Target, a DUF2147 domain-containing protein from Devosia (possibly one domain of it): MRDSRYDVTLCGDGTQLCAELVWLGNGADNAENLPYLNTLLIDHAQQTRPNQWKGDLHIYGQTAAGTITQVSADQITLKGCVAFVICKSYQMYRYVE

Starting binder, a nanobody: EVQLAESGGGLVEPGGSLRLSCAASGRTSGLYAMGWGRQAPGKQRELVATIISEGRIIYVDSVKGRFTISRDNAKNTVYLQMNSLKPEDTAVYYCNAVRDGFLNLWKLSWGQGTQVTVSS

Modelled complex:
Amino acid sequence: MRDSRYDVTLCGDGTQLCAELVWLGNGADNAENLPYLNTLLIDHAQQTRPNQWKGDLHIYGQTAAGTITQVSADQITLKGCVAFVICKSYQMYRYVE
Amino acid sequence: EVQLAESGGGLVEPGGSLRLSCAASGRTSGLYAMGWGRQAPGKQRELVATIISEGRIIYVDSVKGRFTISRDNAKNTVYLQMNSLKPEDTAVYYCNAVRDGFLNLWKLSWGQGTQVTVSS
Repeated sequence: MRDSRYDVTLCGDGTQLCAELVWLGNGADNAENLPYLNTLLIDHAQQTRPNQWKGDLHIYGQTAAGTITQVSADQITLKGCVAFVICKSYQMYRYVE
Repeated sequence: EVQLAESGGGLVEPGGSLRLSCAASGRTSGLYAMGWGRQAPGKQRELVATIISEGRIIYVDSVKGRFTISRDNAKNTVYLQMNSLKPEDTAVYYCNAVRDGFLNLWKLSWGQGTQVTVSS
């Protein structure tokens, strides 16, 4: 069961990517995370390839270098890097009610 | 929150040595990495060295062979041994720590910094 949901859209001039945190649950709806609910975690990331965007990821009052890759119609990989060289990838799947 | 306390900065002549320490306290479960950045006057903060929980170490090229990062996991403390210091090493040195956050993303914390000055 997932603990967060995101609204991922094309924004700006229609080629840029935005992602808003729209739901938290299953223990993630806690005091550390609730301040970011309904905020843009990715704001106007720039398209670098047909299936890839790069931009800043905003969470915990911090900015991380983010790479977003659409790997299929239903799956996005988000890679975030902090402290210059510390990177981790996160898989996001299309939500189905 | 992770709190970071740096120490060991000071004034040293070229060719000298300093040892920096940084102790992490507070929310230290899930610490993934600890390391050092530095910021010289009028410049952006840059990587110096980082040590990851698996033991992998990364240095910026300008300090390789001169600086050694090490960690005492029992104390959540990281050290930076700085040898053969040069005037271009003059900067405020900032400790950082990376712990797990939600979304498999990391939460980065920085210390207040310790001044290192290399001058004749």

The site on the target combines strand residues, including Tyr6, Ile59, Gln62, Val82, Ile86, Lys88 and Tyr90, with loop residues such as Asn30, Glu32, Tyr60 and Phe84. Numbering is sequential along each chain and follows no antibody scheme. All structures and outcomes here are a computer model's predictions, and none is a laboratory measurement. Each step mutates the baseline, the best binder so far.

Problem: What does Phe102Ser + Asn104Gly, in the binder's CDR3 loop, do to the starting design?

Solution: Predicted affinity is much higher, and this becomes the baseline. The starting binder has no reliable placement, but now Ser102 hydrogen-bonds to the target's Asn30, Glu32, Asn33 and Tyr60, and the Gly104 backbone to its Lys88. A small hydroxyl plausibly suits this polar patch, and glycine may help the loop bend, though their contributions cannot be separated.

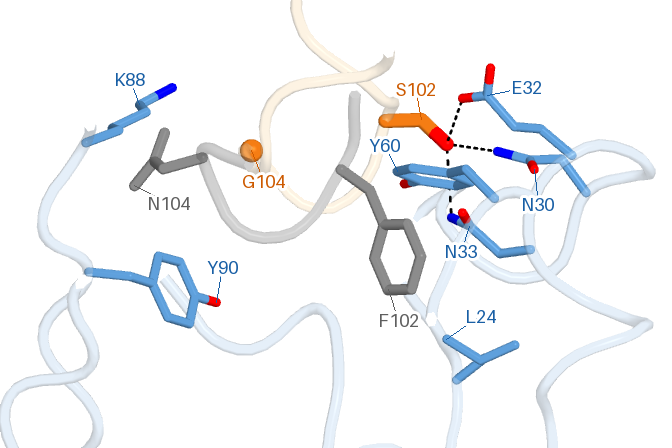
Phe102Ser + Asn104Gly near the target's Asn30, Glu32, Asn33 and Lys88, with old side chains gray, new ones orange and target residues blue. These views use one predicted model apiece and draw its polar contacts as dashes; the text counts only contacts that most of the models share.

Problem: How does Ile58Lys + Leu105Phe fare?

Solution: Computed binding holds level, so the baseline stays. In CDR3, Phe105 keeps leucine's contacts with the target's Ile59 and Tyr90 and adds Tyr6 and Leu57. In CDR2, Lys58 still touches the target's Val85, but the binder's Ile52 leaves the target's Ile86. A gain and a loss may be cancelling.

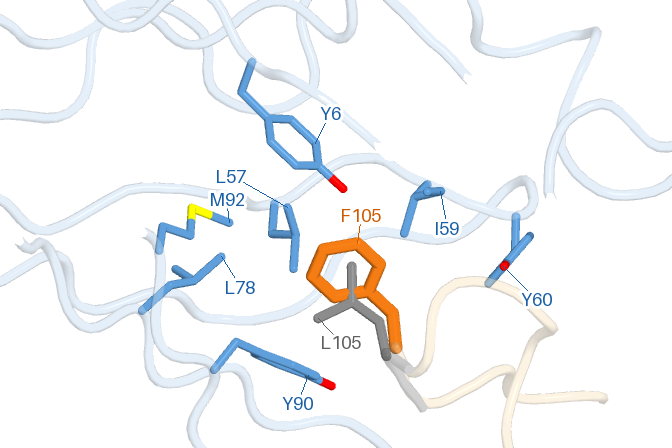
Leu105Phe with the target's Tyr6, Leu57, Ile59 and Tyr90.

Problem: What follows from Arg27Asn + Gly101Tyr?

Solution: Predicted affinity is far lower, and both are discarded. CDR1 position 27 loses its salt bridge to the target's Glu32. In CDR3, Tyr101 presses against the target's Glu32 and Tyr60, which glycine only grazed, and neighboring Ser102 loses its hydrogen bonds to them. The ring may be displacing the loop.

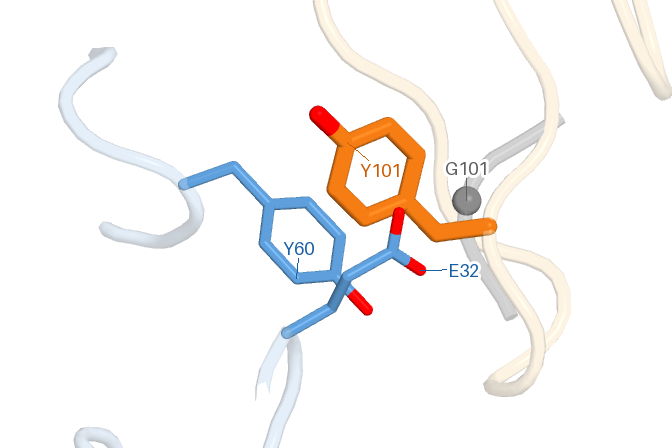
Gly101Tyr beside the target's Glu32 and Tyr60.

Problem: Does Leu108Ile, in CDR3, change anything?

Solution: Computed binding barely moves, and leucine stays. Isoleucine keeps the backbone hydrogen bond to the target's Gln62 and the packing on Val82 and Ala83. It also packs against Gln62, while the binder's Leu105 slips off the target's Tyr90. These similar side chains seem interchangeable here.

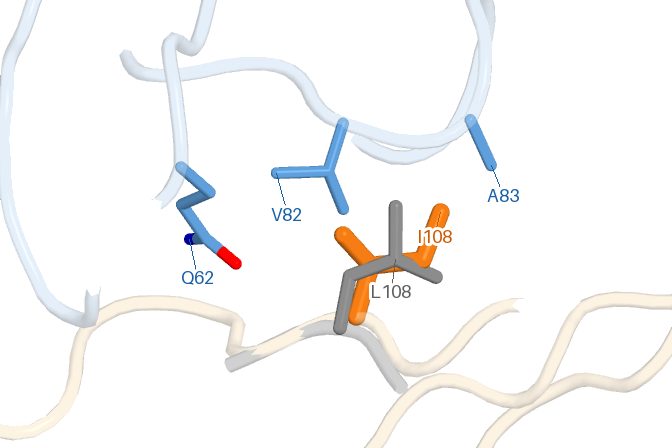
Leu108Ile with the target's Gln62, Val82 and Ala83.

Problem: What is the effect of Arg27Tyr?

Solution: Predicted affinity is about the same, so the baseline stands. The salt bridge to the target's Glu32 disappears, but so does that residue's close approach to the binder's like-charged Glu1. Either these offset each other or the bridge is worth little.

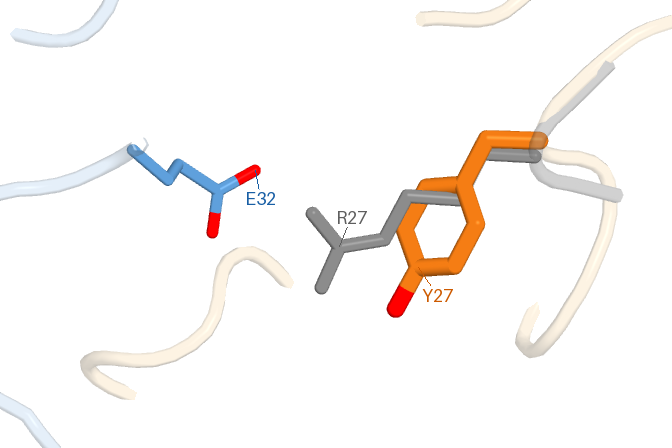
Arg27Tyr and the target's Glu32.

Problem: What happens with Gly101Leu?

Solution: Computed binding goes down sharply, and glycine is kept. Gly101 only brushes the target's Glu32 and Tyr60, yet with leucine the binder can no longer be placed reliably. The position probably needs glycine's small size or backbone freedom.

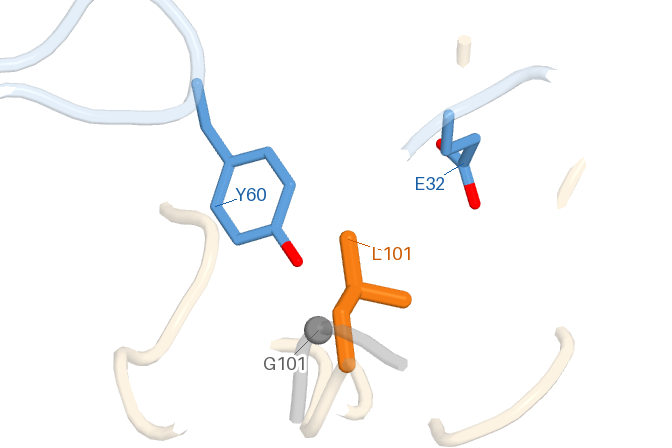
Gly101Leu near the target's Glu32 and Tyr60.

Problem: What does Leu105Phe do alone?

Solution: Predicted affinity is higher, giving a new baseline. The ring again extends contact from the target's Ile59 and Tyr90 to Tyr6 and Leu57, apparently filling this hydrophobic patch better than leucine. That suggests Ile58Lys cancelled the benefit earlier, perhaps by bringing a charge against the target's nonpolar Val85.

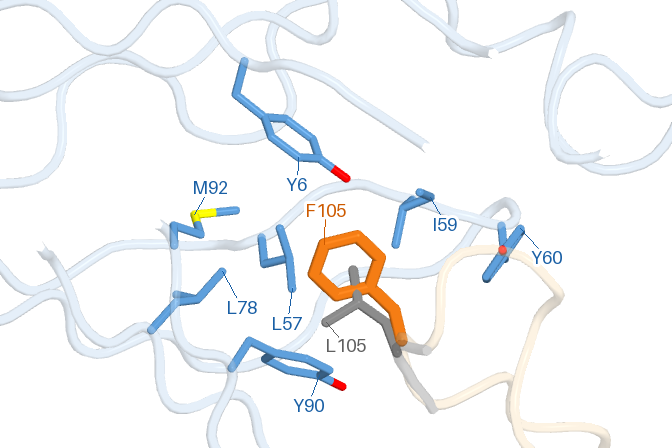
Leu105Phe among the target's Tyr6, Leu57, Ile59 and Tyr90.

Problem: How does the binder respond to Trp106Leu in CDR3?

Solution: Computed binding is essentially unchanged, and tryptophan remains. Leucine retains the backbone hydrogen bonds to the target's Gln62 and Tyr90 and the packing on Val82, Ile86 and Lys88. It loses contact with the target's Cys87, whose backbone now bonds to the binder's Tyr32 instead. The indole ring therefore looks replaceable.

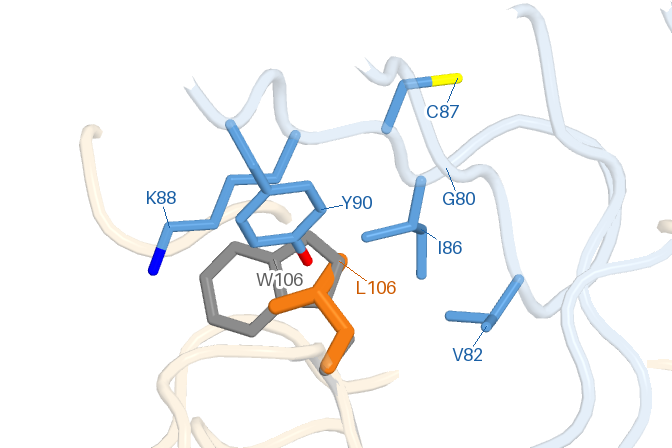
Trp106Leu with the target's Val82, Ile86, Cys87 and Lys88.

Problem: What about Leu103His, also in CDR3?

Solution: Predicted affinity is lower, so it is dropped. Histidine gives up leucine's packing on the target's Leu24, touching Ser4 and hydrogen-bonding to Tyr6 instead. Meanwhile the binder's Phe105 loses the target's Tyr6 and Leu57, and Trp106 its packing on the target's Cys87. The new polar bond seems poor payment for the lost hydrophobic contact.

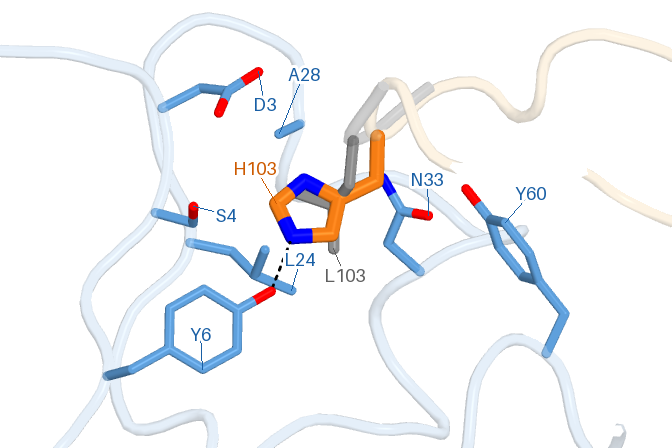
Leu103His with the target's Ser4, Tyr6, Leu24 and Asn33.

Problem: Where does Gly101Lys + Ser102His lead?

Solution: Computed binding goes down steeply, and neither is kept. No dependable complex is predicted, so serine's hydrogen bonds around the target's Glu32 have no visible replacement. Losing Gly101 could be enough, given the leucine result, but histidine may contribute.

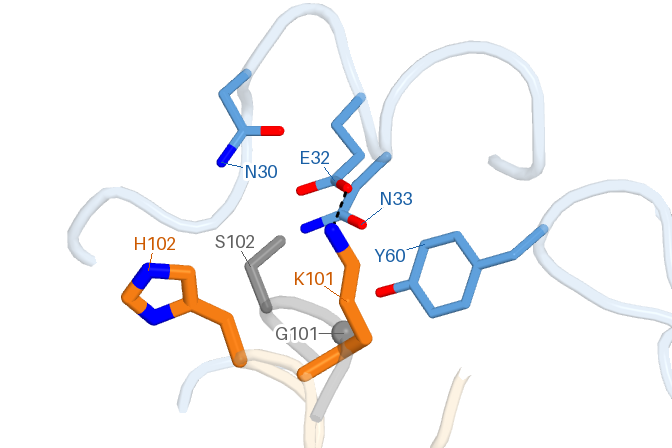
Gly101Lys + Ser102His near the target's Asn30, Glu32, Asn33 and Tyr60.

Problem: Does Arg99Lys, in CDR3, make a difference?

Solution: Predicted affinity stays about where it was, as does the baseline. Lysine keeps the charge but not the salt bridge to the target's Glu32, and the binder's Arg27 loses its bridge too. The binder's Gly104 gains a backbone hydrogen bond to the target's Tyr90. These bridges appear dispensable, perhaps because water competes for surface charges.

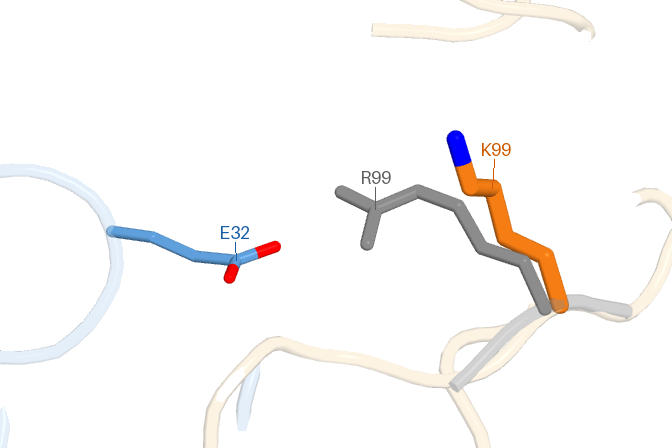
Arg99Lys and the target's Glu32.

Problem: What comes of Tyr32Ser + Leu108Ala?

Solution: Predicted affinity is much lower, and the pair is set aside. In the binder's CDR1, Ser32 cannot reach the target's Ile86 as tyrosine did, while Ala108 keeps the target's Gln62 and Val82 but loses Ala83. The binder's Trp106 also loses packing on the target's Ile86 and Cys87. Despite new contacts elsewhere, uncovering Ile86 may be costly, though neither mutation is isolated.

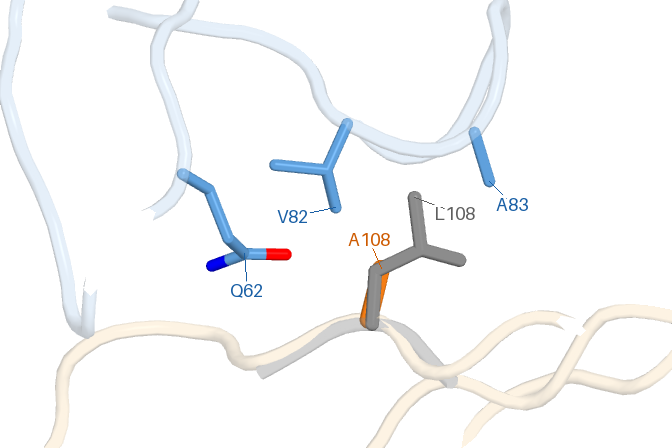
Leu108Ala with the target's Gln62, Val82 and Ala83.

Problem: How does Ala33Phe, in CDR1, turn out?

Solution: Computed binding goes down a long way, so alanine stays. Both side chains touch the target's Ile86, but with phenylalanine the binder's framework Arg45 leaves the target's Phe84, and Leu108 leaves the target's Val82. The ring probably wedges apart surfaces that already fit.

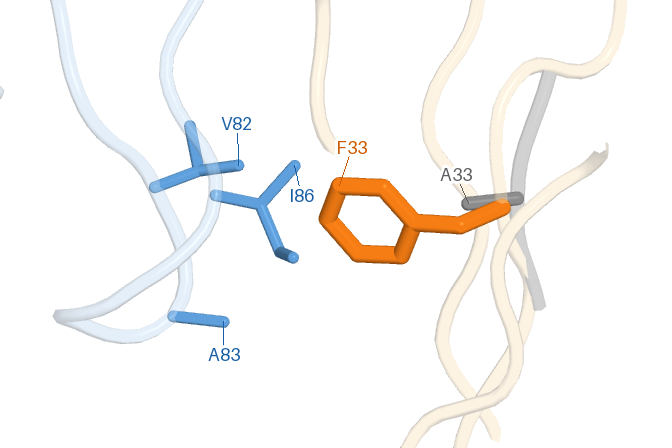
Ala33Phe beside the target's Val82, Ala83 and Ile86.

Problem: What does Gly101Arg bring?

Solution: Predicted affinity is far lower, and glycine again remains. Arginine packs against the target's Glu32 and Tyr60 and forms a salt bridge with Glu32. However, the binder's Arg27, Ala33 and Arg45 lose the target's Glu32, Ile86 and Phe84, respectively. Aromatic, aliphatic and charged replacements all fare poorly, which points to space or loop shape as the constraint.

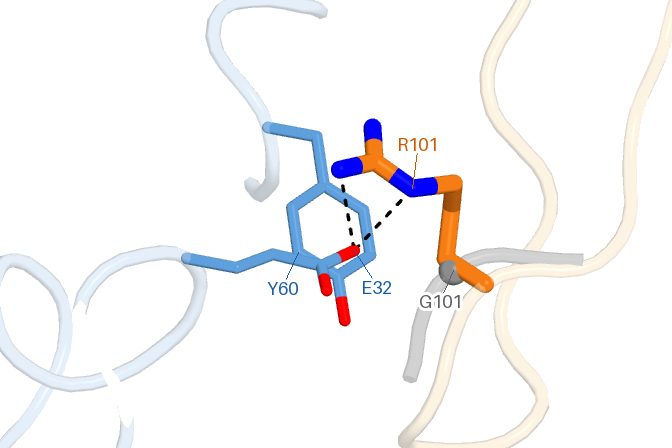
Gly101Arg with the target's Glu32 and Tyr60.

Problem: What is the result of Ser102Arg?

Solution: Computed binding goes down, and serine is retained. Arginine reaches the target's Asp3, Asn26 and Ala28, abandoning serine's hydrogen bonds to Asn30, Glu32, Asn33 and Tyr60. The binder's Leu103 also loses its backbone bond to that tyrosine. The compact network seems worth more than a distant salt bridge.

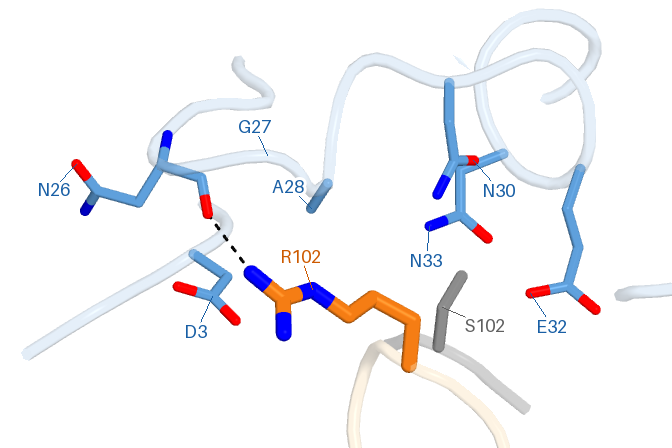
Ser102Arg with the target's Asp3, Asn26, Ala28, Asn30, Glu32 and Asn33.

Problem: How does Gly104Arg + Phe105Asn compare with the baseline?

Solution: Predicted affinity is lower by a wide margin, and both are discarded. Arg104 trades glycine's backbone bond to the target's Lys88 for a salt bridge to Asp3 and packing on Ala28, Asn33 and Tyr60. Polar Asn105 makes no lasting contact with the hydrophobic patch that phenylalanine filled. Either a reshaped loop or the vacated patch could explain the drop.

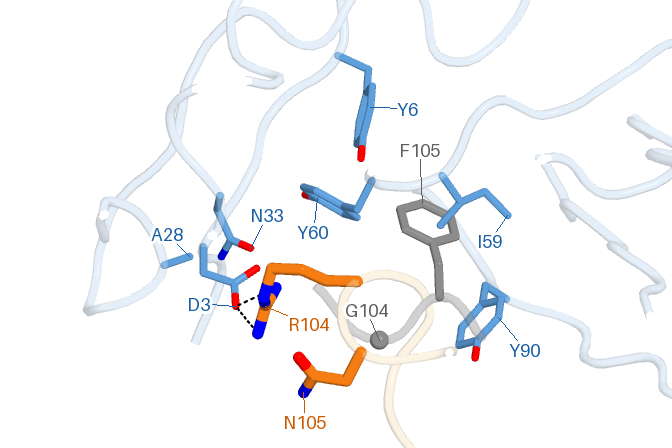
Gly104Arg + Phe105Asn with the target's Asp3, Tyr6, Ile59, Tyr60 and Tyr90.

Problem: What does Asp100Glu + Leu108Ser do in CDR3?

Solution: Computed binding goes up, and the pair joins the baseline. Glu100 preserves the salt bridge to the target's Lys88, while Ser108 keeps the target's Gln62 and Val82 but loses Ala83. The binder's Leu47 gains contact with the target's Val85, and Phe105 with the target's Met92. The binder may seat better, but these contacts also appear in poorer variants, so the cause is unclear. Tolerance of a small residue at 108 does suggest that Tyr32Ser drove the earlier loss.

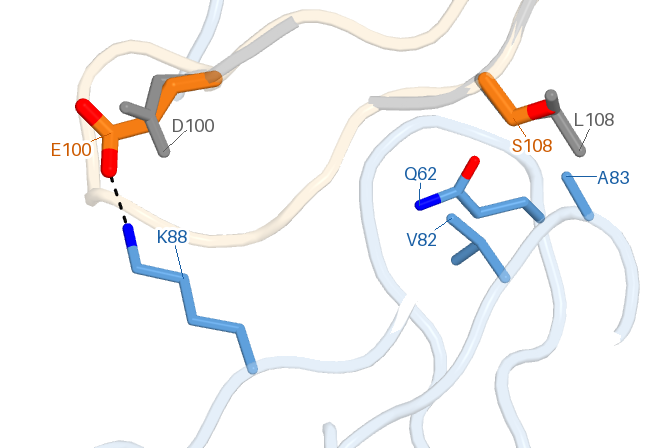
Asp100Glu + Leu108Ser with the target's Gln62, Val82, Ala83 and Lys88.

Problem: What happens with Arg27Tyr + Val98Ala?

Solution: Predicted affinity is lower, and the baseline stands. Tyr27 again lacks the bridge to the target's Glu32. In CDR3, Ala98 keeps the target's Ile86 but no longer reaches Val82, and the binder's Thr50 moves onto the target's Ile86 as Ile52 leaves it. Because Arg27Tyr was neutral on an earlier baseline, the lost valine packing is the likelier cause.

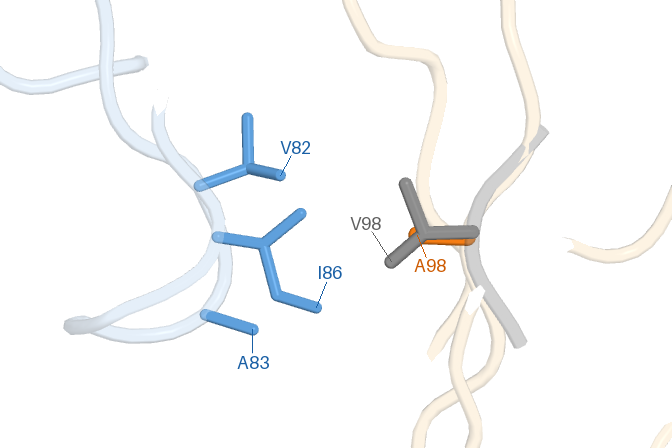
Val98Ala with the target's Val82, Ala83 and Ile86.

The best design carries Asp100Glu + Phe102Ser + Asn104Gly + Leu105Phe + Leu108Ser, with a confidently modelled interface and much higher predicted affinity than the start: EVQLAESGGGLVEPGGSLRLSCAASGRTSGLYAMGWGRQAPGKQRELVATIISEGRIIYVDSVKGRFTISRDNAKNTVYLQMNSLKPEDTAVYYCNAVREGSLGFWKSSWGQGTQVTVSS

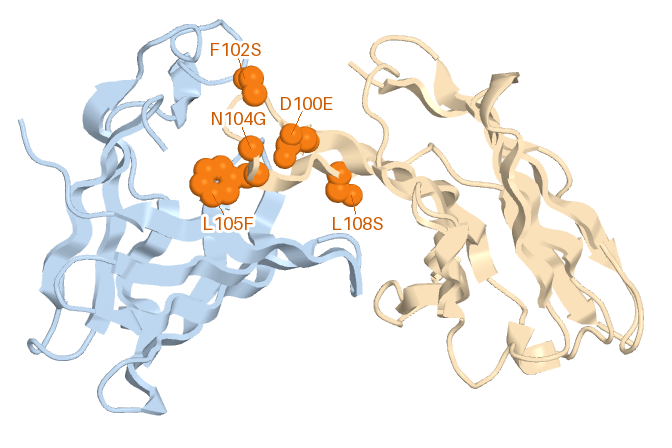
The final complex, with the target pale blue, the binder pale orange and the side chains that differ from the start as orange spheres.

For this target, the predictions favor a closely fitted CDR3: glycine at 101 and 104, a small hydrogen-bonding serine at 102 for the target's Asn30, Glu32 and Asn33, leucine at 103 against its Leu24, and phenylalanine at 105 in the patch around its Tyr6, Leu57, Ile59 and Tyr90. Binder positions 106 and 108 hold the target's Gln62 through their backbones and allow some side-chain variety, while an acid at 100 pairs with the target's Lys88.

The predictions also favor snug nonpolar cover for the target's stretch from Val82 to Ile86, supplied by the binder's Tyr32, Ala33, Ile52, Ile58, Val98 and nearby framework. They disfavor bulk at binder positions 33, 101 and 102, polar replacements on the hydrophobic patches, and new salt bridges gained at the expense of the existing fit.